Single-residue changes in a nanobody designed against ribosomal protein L6

The target was 50S ribosomal protein L6 from Francisella tularensis.

Target sequence: NPVVIPRGVTIKFAAGNKVEVKGAKATLIKTFSTDVTFSVADNVATITPNNNSNNAVAQSGTARAILSNMVEGVSKGF

Starting nanobody (VHH) sequence: DVQLQESGGGLVQAGGSLRLSCAASGSVSSFDIMGWWRQAPGKEREFVARIYSDGGTDLADSVKGRFTISIDSAENTLALQMNRLKPEDTAVYYCFAVDYNTYWGQGTQVTVSS

The two are predicted to dock like this:
Amino acid sequence: NPVVIPRGVTIKFAAGNKVEVKGAKATLIKTFSTDVTFSVADNVATITPNNNSNNAVAQSGTARAILSNMVEGVSKGF
Amino acid sequence: DVQLQESGGGLVQAGGSLRLSCAASGSVSSFDIMGWWRQAPGKEREFVARIYSDGGTDLADSVKGRFTISIDSAENTLALQMNRLKPEDTAVYYCFAVDYNTYWGQGTQVTVSS
């Protein structure tokens, strides 16, 4: 399930799956499991497990939920 | 639009080495991440390696110690050095790059024979 990136929100990536989400209300930084890969296309972020293991699949779901909350928080506030 | 073109694939015997390259039409310095995924026949694609703009890297557990990822800024290319190759490394290898979008190459075949 992809995460929609609203206008005014930017996402940056750094080593170790450190993700910075910046929006009108806040900037949030979180480090995610390296068993997932973030990708961005057409203002949508997708979180893909790095393989089909149960752990990577579970980590991708967790990462998606957290990223969705971060995007909402930085754009709308908490 | 960014174009990515892989090269360096081929047939190699187990224990051998190959070096993959990925040429980018845009500057490699403009991407937050560049890296490699692979897909073996009949299997889902899987992550291989990525390199970040700060120079840090992540590698899949299955390739750690055998594969090295690097950027050649002068040639404007991403490289994957693959050593001690195994038959299970046989796959199509895809280059990818990320800025605020993700771009993919067409893939290059690597075949490791026993």

All structures and effects on binding described here were computed, and none was measured.

The first variant, Asp99Gly, had improved predicted affinity over the starting design. Asp99, in the binder's CDR3, had made no steady contact with the target, and the glycine only grazed target Val40. Elsewhere, binder Asp58 traded its packing against target Thr34 for a hydrogen bond to the backbone of target Gly16, and binder Asn101 settled against target Ala41. Binder Trp37 lost contact with target Thr48, and binder Tyr52 lost its bond to the backbone of target Asn17. These exchanges did not clearly explain the gain, though removing a charge or freeing the backbone may have helped the loop fit. The variant became the parent, the design on which further changes were made.

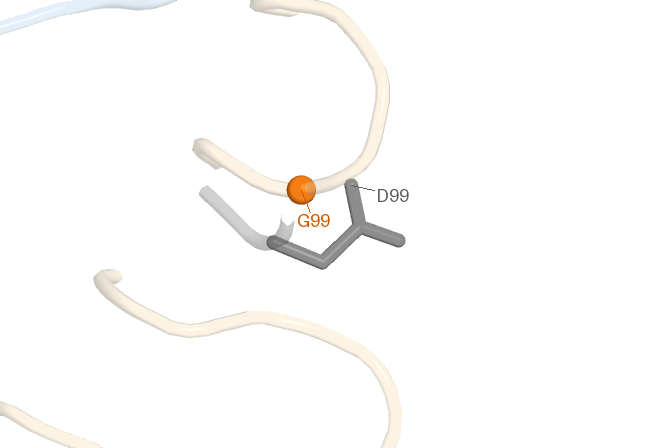
Asp99Gly is shown with the old side chain in gray and the new residue in orange; target residues, blue in the close-ups, are too distant to appear here. Each close-up shows one of several predicted models, with close polar atoms joined by dashes; the text counts only contacts that most of the models share.

Asp32Phe, in CDR1, was predicted to bind more loosely than the parent. The aspartate had no stable target contact in this parent, whereas the phenylalanine lay against target Phe13. Binder Trp37 regained target Thr48, and binder Asn101 lost its contact with target Ala41. The added aromatic contact thus brought no net benefit, for reasons the contacts left unclear, and Asp32 was kept.

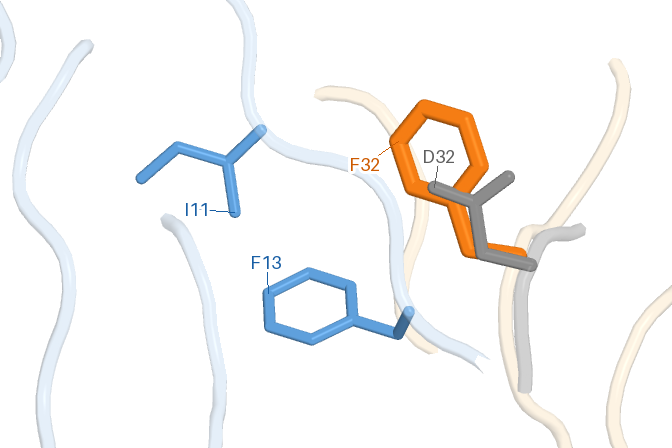
Asp32Phe is shown with target Ile11 and Phe13.

Tyr52Arg, in CDR2, was a large setback for predicted binding. In the parent, the tyrosine rested on target Phe13, Ala14 and Ala15 and hydrogen-bonded to target Asn17. With arginine, the binder could not be placed reliably on the target. A flexible, charged side chain was presumably a poor substitute for a flat ring on this mostly nonpolar stretch of strand.

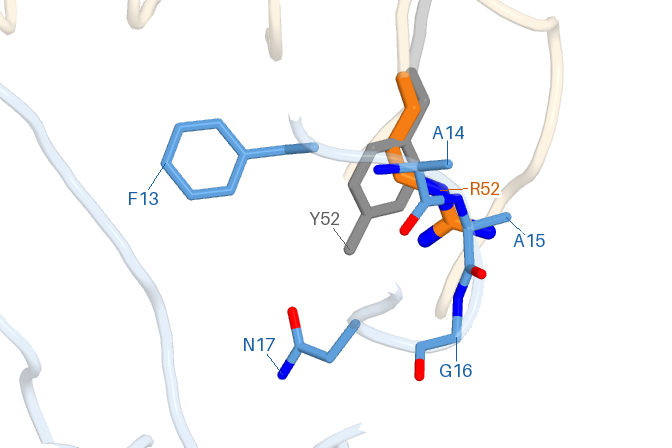
Tyr52Arg is laid onto the parent's pose beside target residues Phe13 through Asn17.

With Arg50Phe, also in CDR2, the computed affinity fell sharply. The arginine had formed hydrogen bonds to target Asn17 and Thr37 and to the backbone of target Val36. The variant yielded no trustworthy model of the complex. Arginine can donate hydrogen bonds in several directions and a phenyl ring cannot, so the change probably left these polar target groups without a partner.

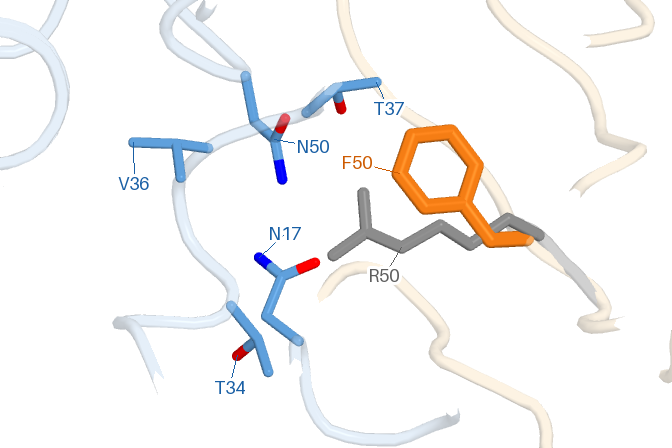
Arg50Phe is laid onto the parent's pose with target Asn17, Thr34, Val36, Thr37 and Asn50.

Relative to the parent, Arg50Thr was expected to bind far worse, and its position on the target was uncertain. Threonine can form hydrogen bonds, but its hydroxyl sits close to the backbone. It likely could not span target Asn17, Val36 and Thr37 as the arginine had, which suggested that polarity alone was insufficient here.

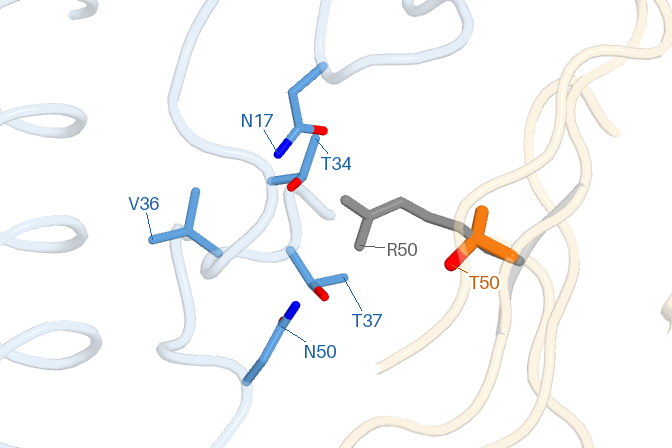
Arg50Thr is superimposed on the parent's pose near target Asn17, Val36 and Thr37.

Predicted affinity for Tyr52Leu was severely compromised, and no dependable binding arrangement emerged. Leucine retained nonpolar character for the surface formed by target Phe13, Ala14 and Ala15, but lacked both the flat ring and a hydroxyl to offer target Asn17. Either loss could have been responsible, since the change removed them together.

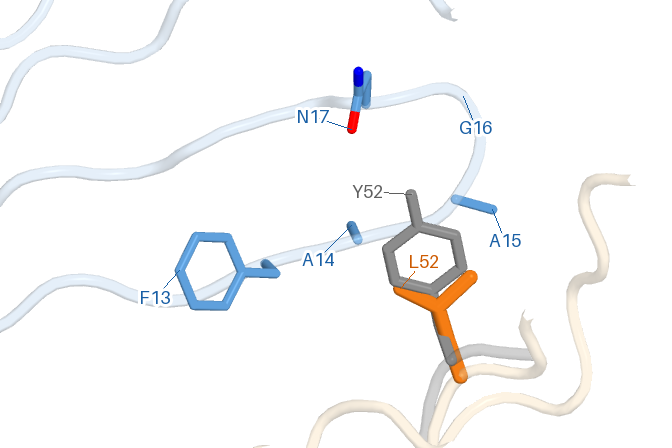
Tyr52Leu is shown with target Phe13, Ala14, Ala15, Gly16 and Asn17.

Tyr52Met was modelled as a much looser binder than the parent, again without a reliable placement. Methionine is flexible and can adapt to a nonpolar surface more readily than branched leucine. Its similar result suggested that adaptable hydrophobic bulk could not replace the tyrosine's combination of ring packing and hydrogen bonding.

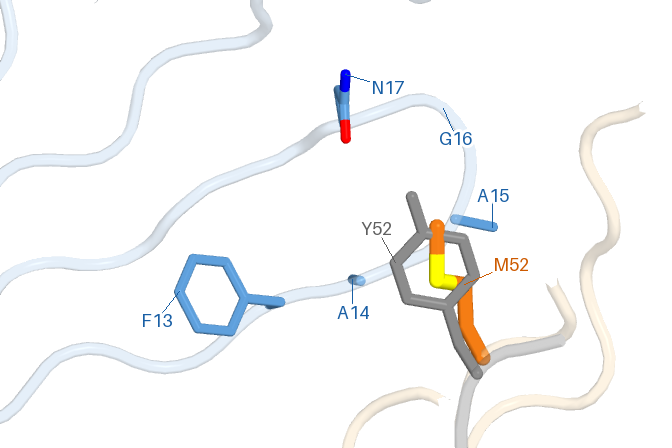
Tyr52Met is shown alongside the target segment from Phe13 to Asn17.

Arg50Met amounted to a major predicted setback, with no convincing bound arrangement. Methionine preserves much of arginine's long, unbranched shape but has neither its charge nor its hydrogen-bond donors. Taken with the threonine variant, this implied that the site around target Asn17, Val36 and Thr37 needed reach and a polar tip in the same side chain.

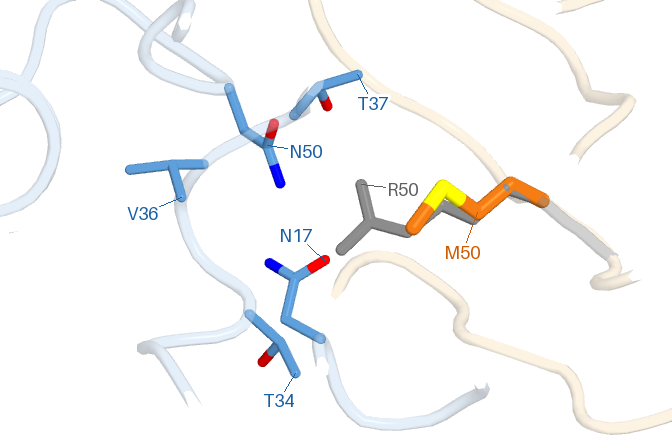
Arg50Met is overlaid on the parent's pose with target Asn17, Thr34, Val36 and Thr37.

With Phe96Leu, at the base of CDR3, the predicted affinity fell. Neither the parent's phenylalanine nor the leucine touched the target consistently, so the contacts did not explain the result. The larger ring may have supported the loop or neighbouring binder side chains. Phe96 was retained.

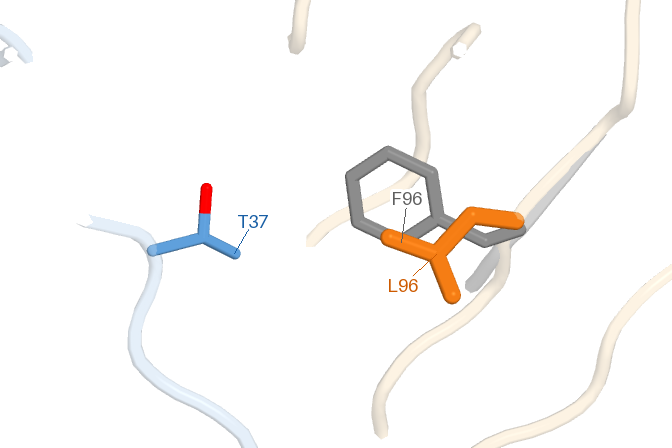
Phe96Leu is shown with target Thr37.

Compared with the parent, Tyr52Lys was predicted to bind far worse and could not be positioned with confidence. Like arginine, lysine put a flexible, positively charged chain where a ring had covered target Phe13, Ala14 and Ala15. Its amino group could in principle have bonded to target Asn17, but that capacity was apparently not enough.

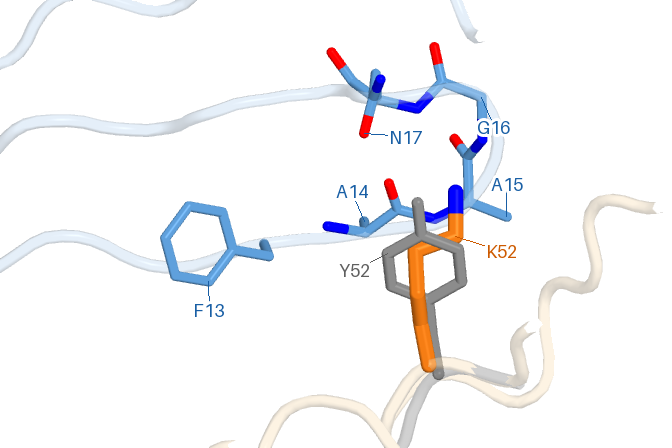
Tyr52Lys is laid onto the parent's pose next to target Phe13, Ala14, Ala15 and Asn17.

The computed affinity of Asn101Phe, in CDR3, was reduced. The asparagine had leaned on target Ala41 and hydrogen-bonded to the backbone of target Asp42. The phenylalanine packed against both residues but lost the bond, while binder Phe96 gained contact with target Thr37. The extra packing seemingly did not repay the loss of a polar interaction beside an acidic loop residue, and the change was dropped.

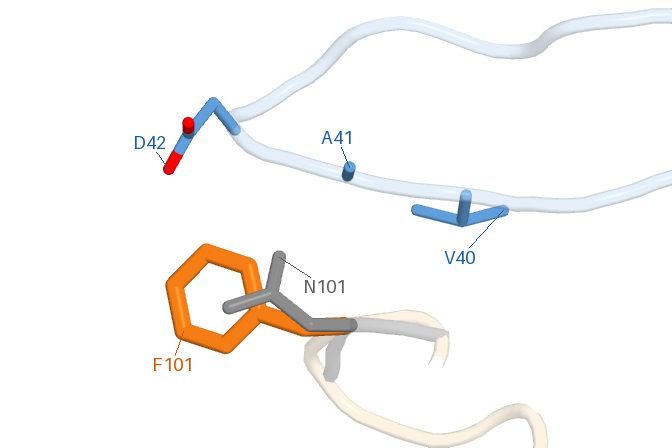
Asn101Phe is shown with target Val40, Ala41 and Asp42.

Arg50Ser was expected to bind much more loosely than the parent and gave no credible model of the complex. Serine, like threonine, offered a hydroxyl on a short side chain, probably too short to reproduce the arginine's bonds to target Asn17, Val36 and Thr37. The parent still carried Asp99Gly alone.

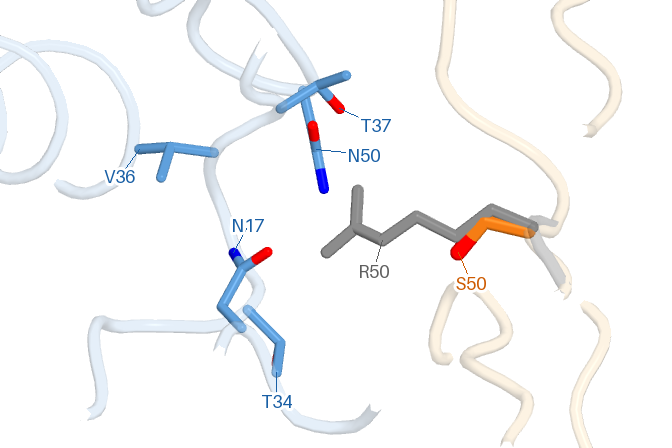
Arg50Ser is superimposed on the parent's pose with target Asn17, Thr34, Val36, Thr37 and Asn50.

Ile33Tyr, in CDR1, was a large improvement in predicted binding. The isoleucine had packed against target Phe13; the tyrosine kept that contact and added a hydrogen bond to the backbone of target Phe38. Next to it, binder Asp32 now lay against target Phe13 and bonded to its backbone, and binder Tyr52 recovered its bond to the backbone of target Asn17. Binder Asp58 lost its bond to target Gly16, and binder Asn101 its packing against target Ala41. The gain could have come from the larger ring, the new hydrogen bonds or both. Asp99Gly/Ile33Tyr became the parent.

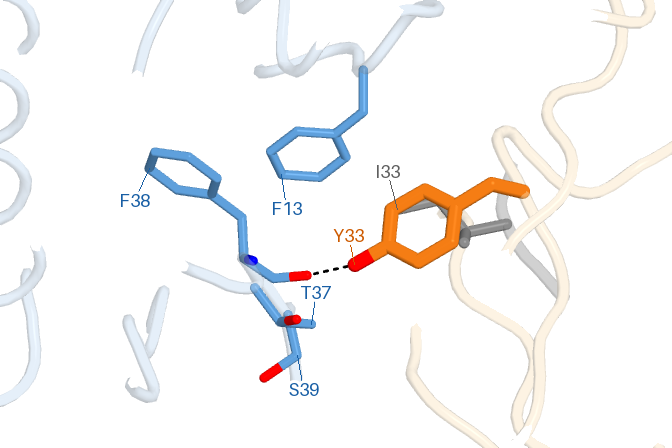
Ile33Tyr is shown with target Phe13, Thr37, Phe38 and Ser39.

With Ser30Lys, also in CDR1, the modelled affinity stayed about where it was. Neither serine nor lysine engaged the target in any lasting way. The position presumably lay outside the binding surface, where added length and positive charge mattered little. The change was not carried forward.

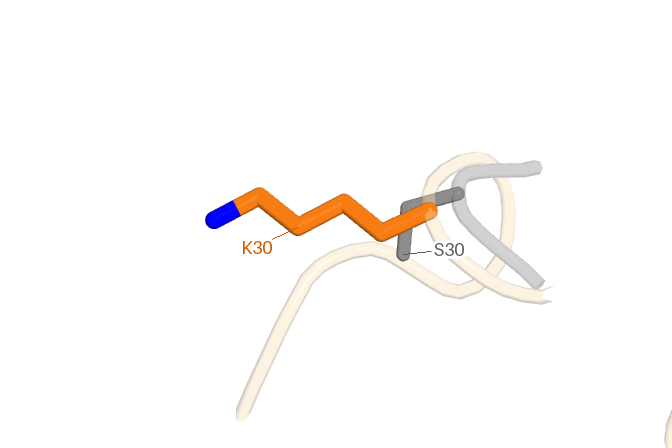
Ser30Lys is shown with no target residue close enough to be drawn.

Relative to the parent, Asp54Asn in CDR2 was predicted to bind about equally well. The aspartate had only brushed target Ala14 and Ala15, and the asparagine made similarly light contact with Ala15. The two side chains are nearly the same shape, so the result suggested that the negative charge was unimportant at this edge of the interface. Asp54 remained.

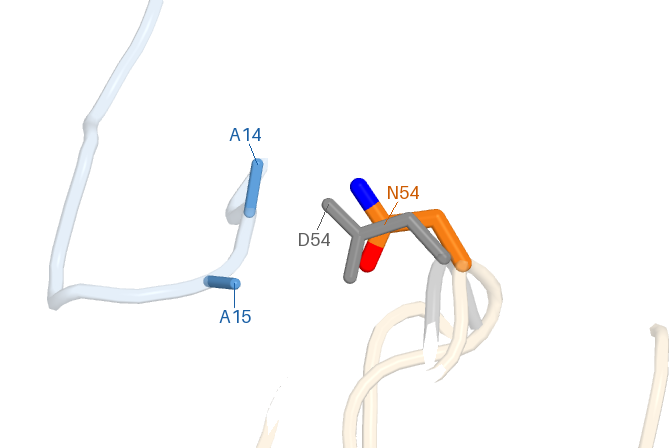
Asp54Asn is shown with target Ala14 and Ala15.

Predicted affinity for Tyr52Gln was greatly diminished, and the binder had no well-defined position on the target. In this parent, the tyrosine covered target Phe13, Ala14 and Ala15 and bonded to both the side chain and backbone of target Asn17. Glutamine offered hydrogen bonding without a charge, but no ring. Charge alone was therefore unlikely to explain the earlier arginine and lysine results, and the gain at binder position 33 had not made Tyr52 dispensable.

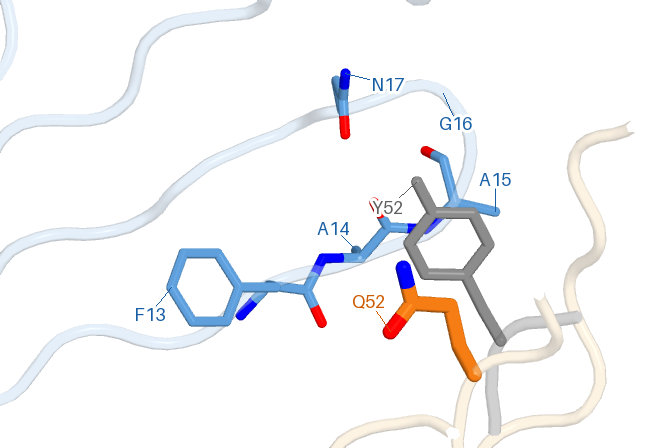
Tyr52Gln is shown beside target residues Phe13 through Asn17.

Tyr33Phe was computed to bind more tightly than the parent. Removing the hydroxyl eliminated the hydrogen bond to the backbone of target Phe38, but the ring stayed against target Phe13 and now also met target Thr37. This indicated that the earlier gain over isoleucine probably owed more to the aromatic ring than to that bond. A hydroxyl must shed water to enter an interface, and here its bond may not have covered that cost. Asp99Gly/Ile33Phe became the parent.

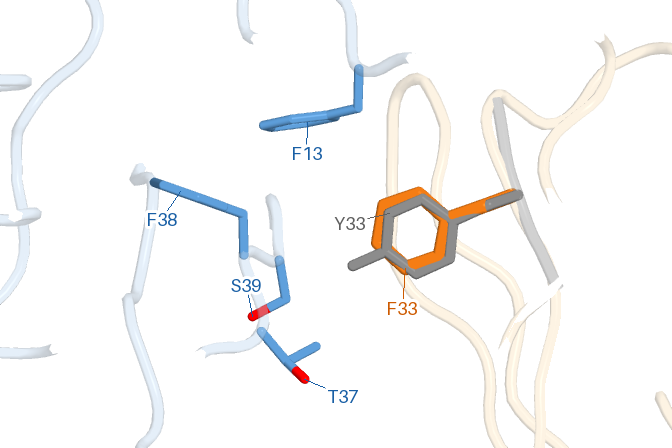
Tyr33Phe is shown with target Phe13, Thr37, Phe38 and Ser39.

Asp32Met was a setback for predicted binding. The aspartate had packed against target Phe13 and hydrogen-bonded to its backbone; the methionine touched target Lys12 and Phe13 but made no such bond. In CDR2, binder Arg50 and Tyr52 lost their bonds to the backbones of target Thr34 and Asn17, respectively, and binder Asp58 lost contact with target Thr34. As with phenylalanine at this position, a larger nonpolar residue added packing without benefit, perhaps because it altered how the binder sat on the target. Asp32 was kept.

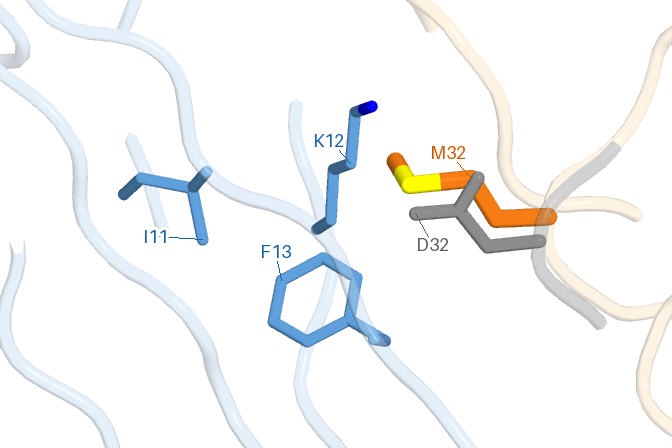
Asp32Met is shown with target Ile11, Lys12 and Phe13.

The best design overall was Ile33Phe/Asp99Gly. It was predicted to bind far better than the starting nanobody, and its interface was modelled with confidence.

Final sequence: DVQLQESGGGLVQAGGSLRLSCAASGSVSSFDFMGWWRQAPGKEREFVARIYSDGGTDLADSVKGRFTISIDSAENTLALQMNRLKPEDTAVYYCFAVGYNTYWGQGTQVTVSS

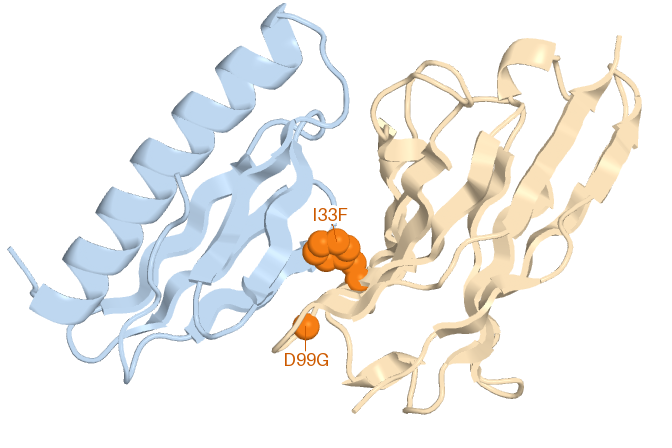
The whole final complex is shown with the target in pale blue, the binder in pale orange and the changed residues, Phe33 and Gly99, as orange spheres.

Taken together, the predictions favored aromatic side chains around target Phe13 and a long hydrogen-bond donor at the adjoining polar site. At binder position 33, phenylalanine against target Phe13 and Thr37 was preferred to tyrosine, and tyrosine was much preferred to isoleucine. Position 52 called for tyrosine, which covered target Phe13 to Ala15 while bonding to target Asn17, although no other aromatic residue was tried there. Position 50 called for arginine, which in the final model linked target Asn17 and Thr37 with the backbones of target Thr34 and Val36.

In the binder's CDR3, the predictions favored glycine over aspartate at 99, phenylalanine over leucine at 96, and an asparagine at 101 bonded to the backbone of target Asp42. Binder Phe47 and Thr102 made backbone-to-backbone bonds with target Asn50 and Val40, respectively, and binder Trp37 and Val98 supplied further packing, but their importance went untested. The changes tried at binder positions 30 and 54 made little difference. The changes to avoid, according to the predictions, were replacing binder Arg50 or Tyr52 and exchanging the small polar residues at 32 and 101 for bulky nonpolar ones.